Changing a nanobody against bleomycin resistance protein

The target is the bleomycin resistance protein of Actinomycetes, which protects cells by sequestering the antibiotic bleomycin.

Target sequence: MDEEAIPVLRVADAAAAVRWYARLGFAAQWEHRFEPGLPAFVEVARGRVRLFLSEHAGDARPDTLVYLRVTDVDAVAAEFGVRVGEVPWAREVELRDPDGNRLRVGTPSG

Starting nanobody (VHH) sequence: EVQLVESGGGLVKPGGSLRLSCAASGFQGKFLGMAWFRQAPGKEREFVSAIFWTRFTYYADSVKGRFTISRDNAKNSLYLQMNSLRAEDTAVYYCARAQEPEDDPEGDNTYYWGQGTLVTVSS

Folding the sequences together gives this model.
Amino acid sequence: MDEEAIPVLRVADAAAAVRWYARLGFAAQWEHRFEPGLPAFVEVARGRVRLFLSEHAGDARPDTLVYLRVTDVDAVAAEFGVRVGEVPWAREVELRDPDGNRLRVGTPSG
Amino acid sequence: EVQLVESGGGLVKPGGSLRLSCAASGFQGKFLGMAWFRQAPGKEREFVSAIFWTRFTYYADSVKGRFTISRDNAKNSLYLQMNSLRAEDTAVYYCARAQEPEDDPEGDNTYYWGQGTLVTVSS
Repeated sequence: MDEEAIPVLRVADAAAAVRWYARLGFAAQWEHRFEPGLPAFVEVARGRVRLFLSEHAGDARPDTLVYLRVTDVDAVAAEFGVRVGEVPWAREVELRDPDGNRLRVGTPSG
Repeated sequence: EVQLVESGGGLVKPGGSLRLSCAASGFQGKFLGMAWFRQAPGKEREFVSAIFWTRFTYYADSVKGRFTISRDNAKNSLYLQMNSLRAEDTAVYYCARAQEPEDDPEGDNTYYWGQGTLVTVSS
């Protein structure tokens, strides 16, 4: 197995977060909850890119920034109705999920 | 092979204490955490306590303040310290660990279970 880094994002409601990340092309892979009423922990994936979404207090901090390198940032911009910004080596948008986590999404120029 | 083996059950008087242990082996990777459940005769299995992989702990209201879950990562062991025991705590206690998605191709949220250890609280 190749090594990987999987960001853990704090969310208040994993089901709502899954629906939001679906707009970025992520699909839920599995969910765990020890008992009804206890916090959920969910993996979402877009191709080989994975994120964990955690309702557990103290697991991840709110307001986390993740840079997501994608092949088509224009599709993301269209979905969210935002303009693409440019830097010398990338075209980017920045999104906030419902919990305030920031997704900076970019396509390299070149 | 995946194994969870509970120990430490027994007969104790009300107000007494017991410490349950669960030795875990054969698991690939760390994931999600572990829990204690219990089942009294004629009742459904109920949640007692859990410890998440980041060490955050959870307790059922009925045991909060009396039971303490803990974990020894070096020994791959889970513990439940039970104080101020009451007759209603009488049950078979089960150690549980959530299956990882690789071990559960159906993607369901299921557990590996131990065989259980009996705790009897009686005068």

The site spans target strands bearing Trp30, His32 and Phe41, and loops bearing Phe34, Leu38, Pro39, His56 and Asp59. Numbering is sequential along each chain and follows no antibody scheme. All structures and shifts in binding here are computed, and none has been confirmed by measurement. Each step starts from the best design so far and is compared with it.

1. Would the binder bind better or worse after A50I/N109K? Result: Worse, by prediction. Binder Ala50 in CDR2 rests against target Phe34, while Asn109 in CDR3 has no steady partner. The variant cannot be placed reliably on the target. Isoleucine may crowd Phe34, but its effect cannot be separated from the lysine's. The starting design stays.

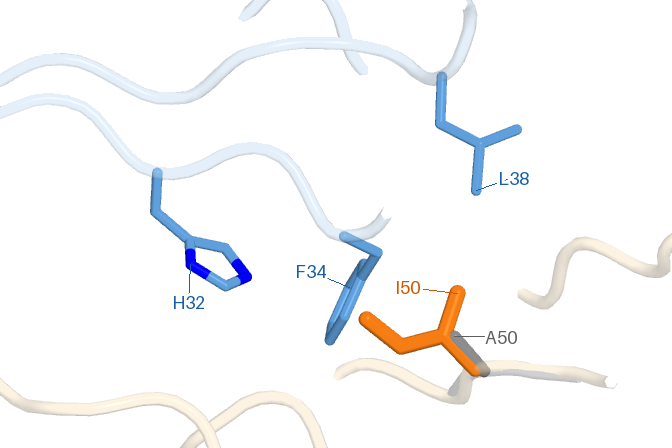
A50I, laid onto the earlier pose near target His32, Phe34 and Leu38, with the old side chain gray, the new one orange and target residues blue. In every panel, a dashed line is a polar contact in that particular model; the text follows the consensus of the predictions, so the two can differ.

2. Is F31Y/Y58D deleterious to binding? Result: Yes, it is predicted to be deleterious. Binder Phe31 makes no lasting contact, but Tyr58 lies against target Leu38, Pro39 and His56 and hydrogen-bonds to that histidine. The new pose is uncertain, though a short, charged aspartate probably covers this largely nonpolar patch poorly. Neither change is kept.

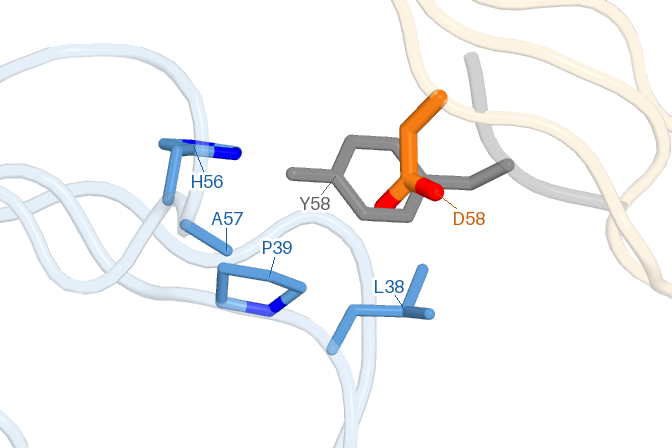
Y58D with target Leu38, Pro39, His56 and Ala57.

3. After F31Y/F52S, does the binder bind more or less avidly? Result: Less avidly, the prediction suggests. Binder Phe52 sits among the rings of target Phe34, Phe41 and His56. Serine would leave much of that space empty, which may explain why no dependable pose emerges, although F31Y could contribute. Both changes are dropped.

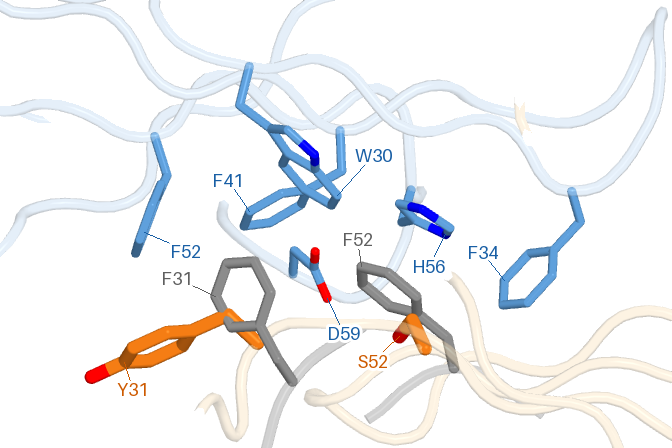
F31Y/F52S with target Trp30, Phe34, Phe41 and His56.

4. Would binding be better or worse after L32I/F52W? Result: Worse, as modelled. Binder Leu32 in CDR1 touches target Trp30 and His32. Both replacements remain hydrophobic, but isoleucine branches nearer the backbone and tryptophan needs more room than binder Phe52. Shape may be the problem, though the new contacts are unresolved. The starting design remains.

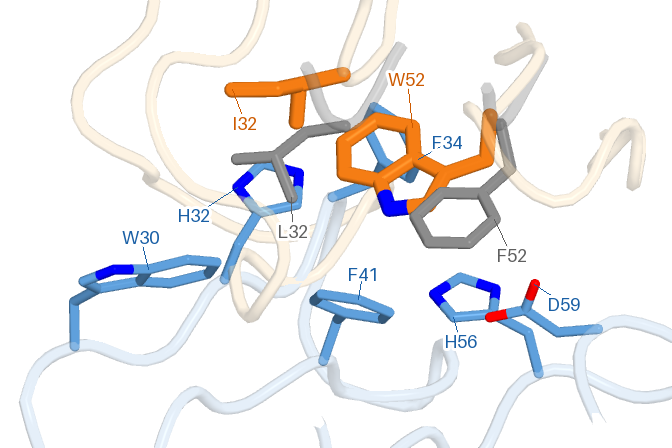
L32I/F52W, laid onto the earlier pose, with target Trp30, His32, Phe34 and Phe41.

5. Is F52R/N109P deleterious to binding? Result: No, it is predicted to be advantageous. Binder Arg52 keeps the phenylalanine's contacts with target Phe34 and Phe41, gives up His56 and adds a hydrogen bond to His32. Arginine plausibly suits this spot because it can lie along rings while donating hydrogen bonds. Binder Pro109 meets target His32, where asparagine had no steady contact. Elsewhere, binder Trp53, Tyr58 and Glu100 gain contacts with target Phe52, Phe34 and Trp30 respectively, while binder Ala98 leaves His32. Either change could be responsible, and both are carried forward.

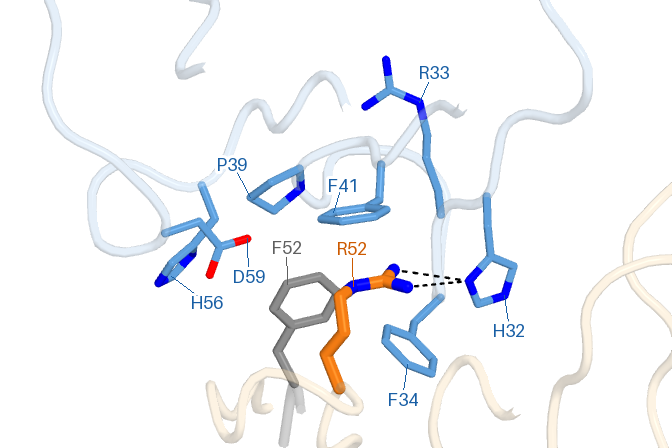
F52R with target His32, Phe34, Phe41 and His56.

6. After R52G/Y111R, is the target bound more or less avidly? Result: Far less avidly, by prediction. In the best design so far, binder Arg52 and Tyr111 both hydrogen-bond to target His32. Glycine removes one side chain, and arginine replaces the other's ring with a flexible, charged group. No reliable pose is found, perhaps because His32 loses two partners at once. The pair is discarded.

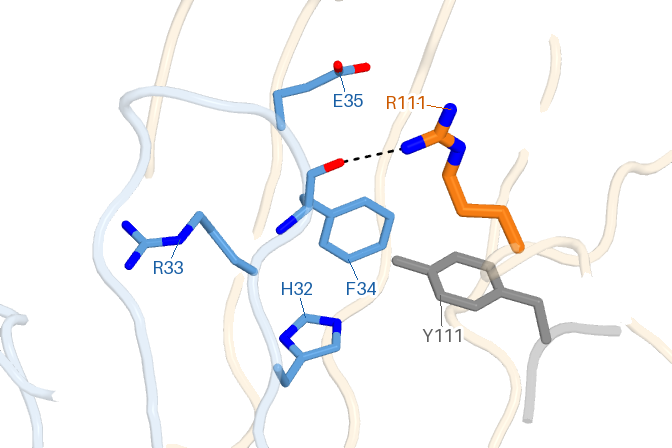
Y111R with target His32, Arg33, Phe34 and Glu35.

7. Would the binder bind better or worse after M34Y/R52M? Result: Much worse, as computed. Binder Met34 only grazes target Phe34, and tyrosine adds bulk there. Methionine at binder position 52 offers length but cannot donate arginine's hydrogen bond to target His32. Either could matter, and the variant's placement is too uncertain to tell. Neither is kept.

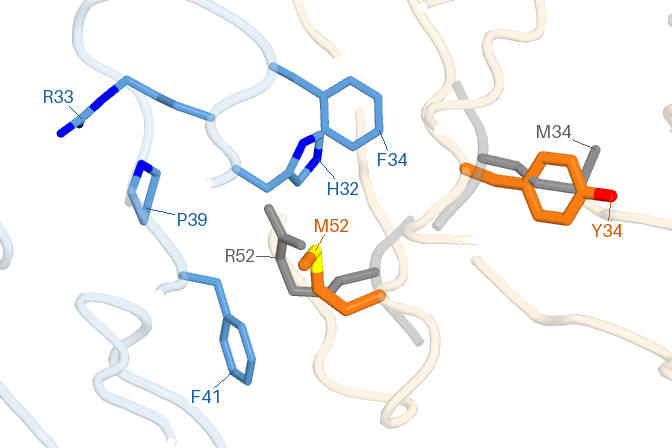
M34Y/R52M with target His32, Phe34 and Phe41.

8. Does M34D/R52W harm binding? Result: Yes, the predicted harm is large. Aspartate puts a charge at a binder position that usually faces the nanobody's core. Rigid tryptophan may also be unable to follow arginine's path past target Phe34 and Phe41 to His32. With no trustworthy pose, both reasons are inferences. The changes are dropped.

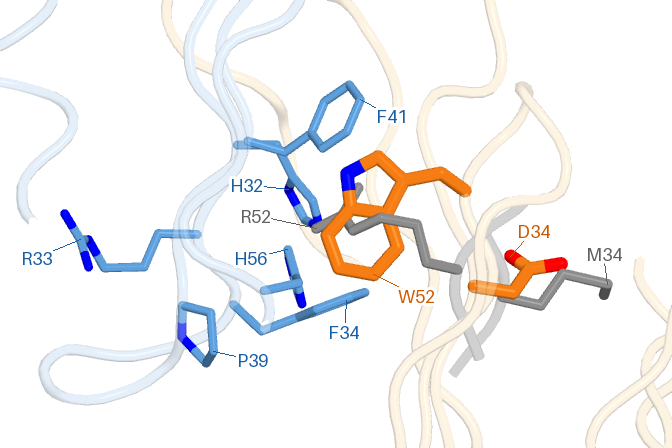
M34D/R52W with target His32, Phe34, Phe41 and His56.

9. After M34G, does the binder bind more or less avidly? Result: Far less avidly, the prediction suggests. The variant has no settled pose, and binder Met34's slight contact with target Phe34 does not explain so large a loss. Methionine may instead support CDR1 from within, which glycine cannot do. Met34 stays.

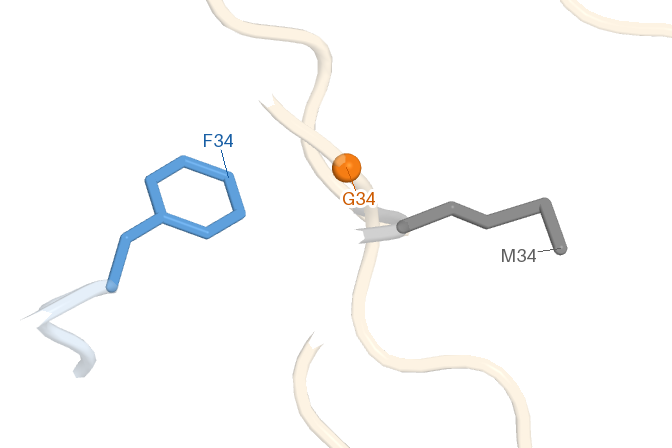
M34G with target Phe34.

10. Would binding be better or worse after P101N? Result: Much worse, as modelled. Binder Pro101 in CDR3 rests on target Trp30, whereas the asparagine variant cannot be placed with confidence. Proline both stiffens a loop and fits well against aromatic faces, and a flexible, polar asparagine probably sacrifices these benefits. Pro101 stays.

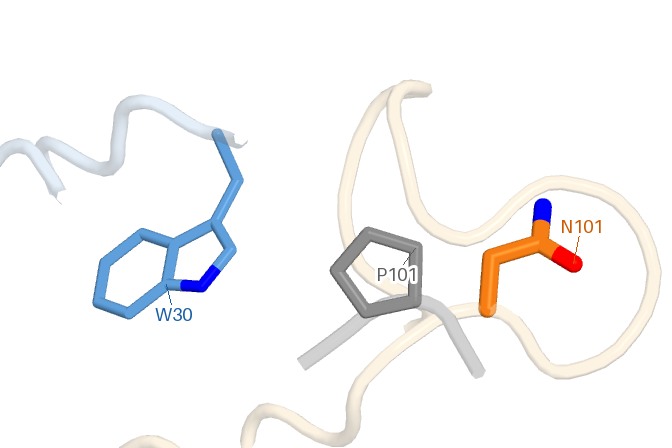
P101N with target Trp30.

11. Is G33S deleterious to binding? Result: Yes, strongly so in the prediction. Binder Gly33 just brushes target Phe34, and serine's contacts are unresolved. There may be no room for a side chain, or the backbone may need a shape that glycine adopts more easily. Gly33 stays.

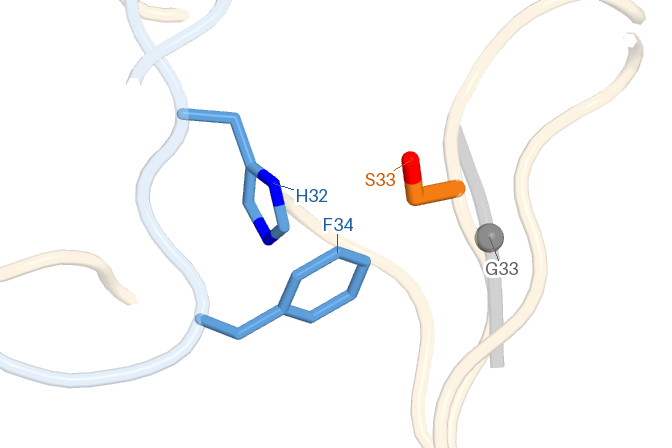
G33S with target His32 and Phe34.

12. After L32F/F56K, is the target bound more or less avidly? Result: Far less avidly, as computed. Binder Leu32 fits against target Trp30 and His32, and binder Phe56 lies along target His56, Gly58 and Asp59. Lysine might seem a natural partner for Asp59, but no convincing complex emerges. A ring at position 32 may be too bulky, though neither change is tested alone. Both are dropped.

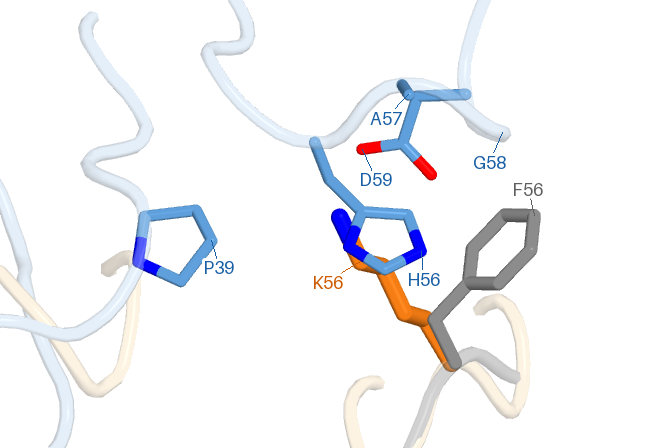
F56K, laid onto the earlier pose, with target His56, Gly58 and Asp59.

13. Would the binder bind better or worse after K30R? Result: Better, by prediction. Binder Lys30 scarcely reaches target Glu4, and Arg30 has no steady partner, so direct contact does not explain the gain. The effect may be indirect. Binder Leu32 gains target Phe41, while Arg52 trades its His32 hydrogen bond and Phe41 contact for contact with His56 and a salt bridge to Asp59. Binder Phe56 loses target His56. K30R is carried forward.

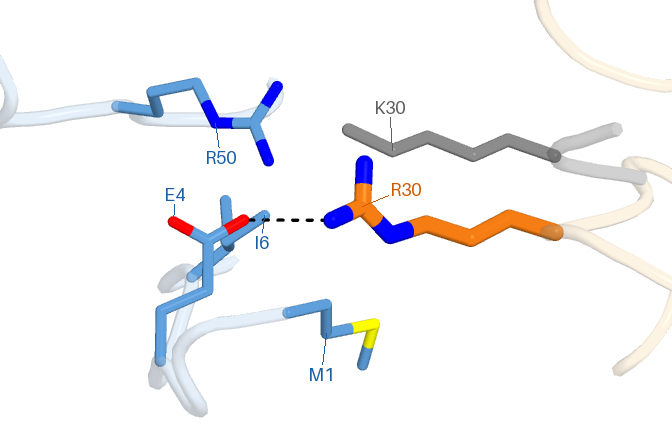
K30R with target Met1, Glu4, Ile6 and Arg50.

14. Does L32V/P109S harm binding? Result: Yes, it is predicted to be very harmful. Binder Leu32 and Pro109 both now touch target Trp30 and His32, and Leu32 also reaches Phe41. Shorter valine and small, polar serine probably cover these rings less well, although the new pose is undetermined and either change could dominate. Neither is kept.

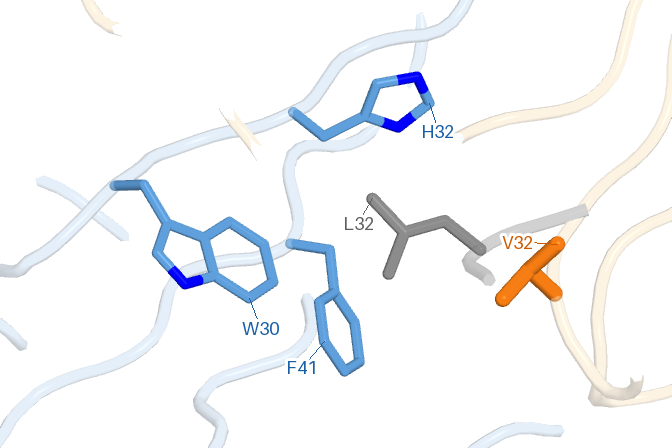
L32V, laid onto the earlier pose, with target Trp30, His32 and Phe41.

15. After W53F/F56S, does the binder bind more or less avidly? Result: Far more avidly, the prediction suggests. Binder Trp53 only skims target Asp59, whereas Phe53 settles against target Phe41 and Phe52. Binder Phe56 touches target Ala57, whereas Ser56 meets His56 and hydrogen-bonds to Asp59. The pair seems to match the local chemistry, placing a ring among rings and a hydroxyl beside a carboxylate. Binder Arg52 returns from target His56 and Asp59 to His32 and Phe41, and binder Thr54 gains Phe41 as Leu32 loses it. The credit cannot be divided, and both changes are carried forward.

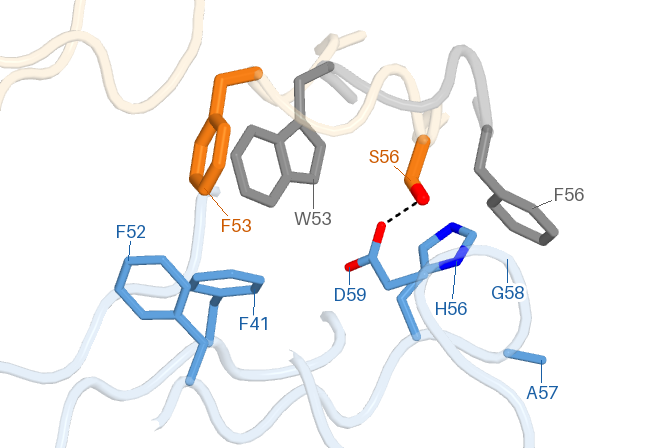
W53F/F56S with target Phe41, Phe52, His56 and Asp59.

16. Would binding be better or worse after G33V/Y58F? Result: Much worse, as modelled. Binder Tyr58 covers target Phe34, Leu38, Pro39 and His56, and phenylalanine keeps its ring but lacks the hydroxyl. Since even serine is disfavored at binder position 33, valine is a likely cause. Without a reliable pose or a separate test, however, Y58F cannot be cleared. Both are dropped.

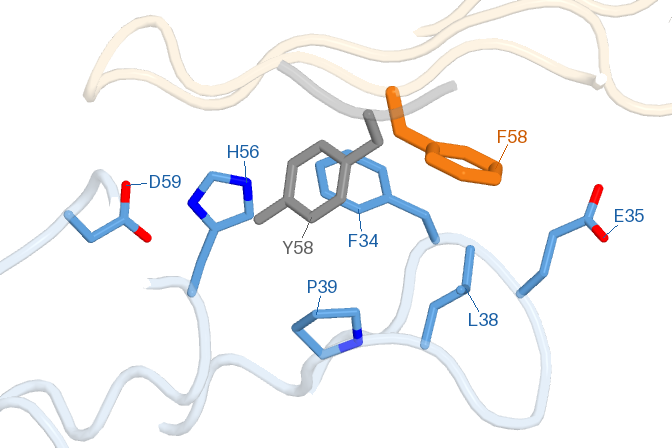
Y58F with target Phe34, Leu38, Pro39 and His56.

The best design overall comes from step 15 and carries K30R/F52R/W53F/F56S/N109P. It is predicted to bind far better than the start, with a confidently modelled interface.

Final sequence: EVQLVESGGGLVKPGGSLRLSCAASGFQGRFLGMAWFRQAPGKEREFVSAIRFTRSTYYADSVKGRFTISRDNAKNSLYLQMNSLRAEDTAVYYCARAQEPEDDPEGDPTYYWGQGTLVTVSS

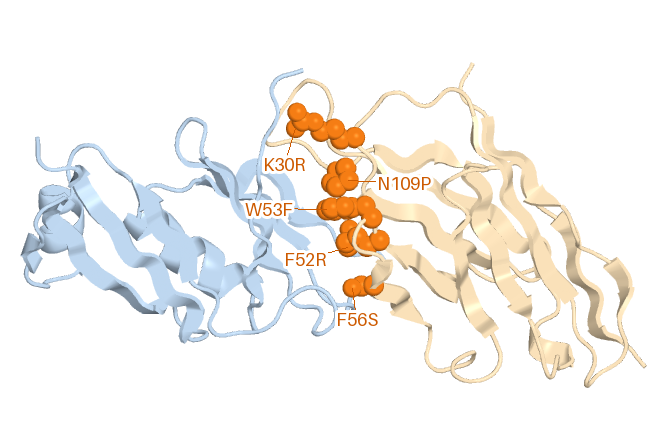
The final complex, with the target pale blue, the binder pale orange and side chains that differ from the start as orange spheres.

The predictions favor a binder that covers this target's exposed rings with closely fitted side chains. Binder Leu32, Pro101 and Pro109 supply compact nonpolar surfaces for target Trp30 and His32, while binder Arg52 and Tyr111 hydrogen-bond to His32. Around target Phe34, the binder combines small Ala35 and Ala50 with aromatic Phe47 and Tyr58.

In CDR2, the favored combination is arginine at 52, phenylalanine at 53 against target Phe41 and Phe52, and small hydroxyl-bearing residues at 54 and 56 that hydrogen-bond to target Asp59. Arginine is also preferred to lysine at binder position 30. In the final model it forms a salt bridge with target Glu4, despite the like charge of target Arg50 nearby.

The clearest things to avoid, from single changes, are adding a side chain at binder Gly33, removing that of Met34 and replacing Pro101 with asparagine. Paired changes also argue, less directly, against reshaping Leu32, enlarging Ala50 or replacing Arg52, Tyr58, Pro109 or Tyr111.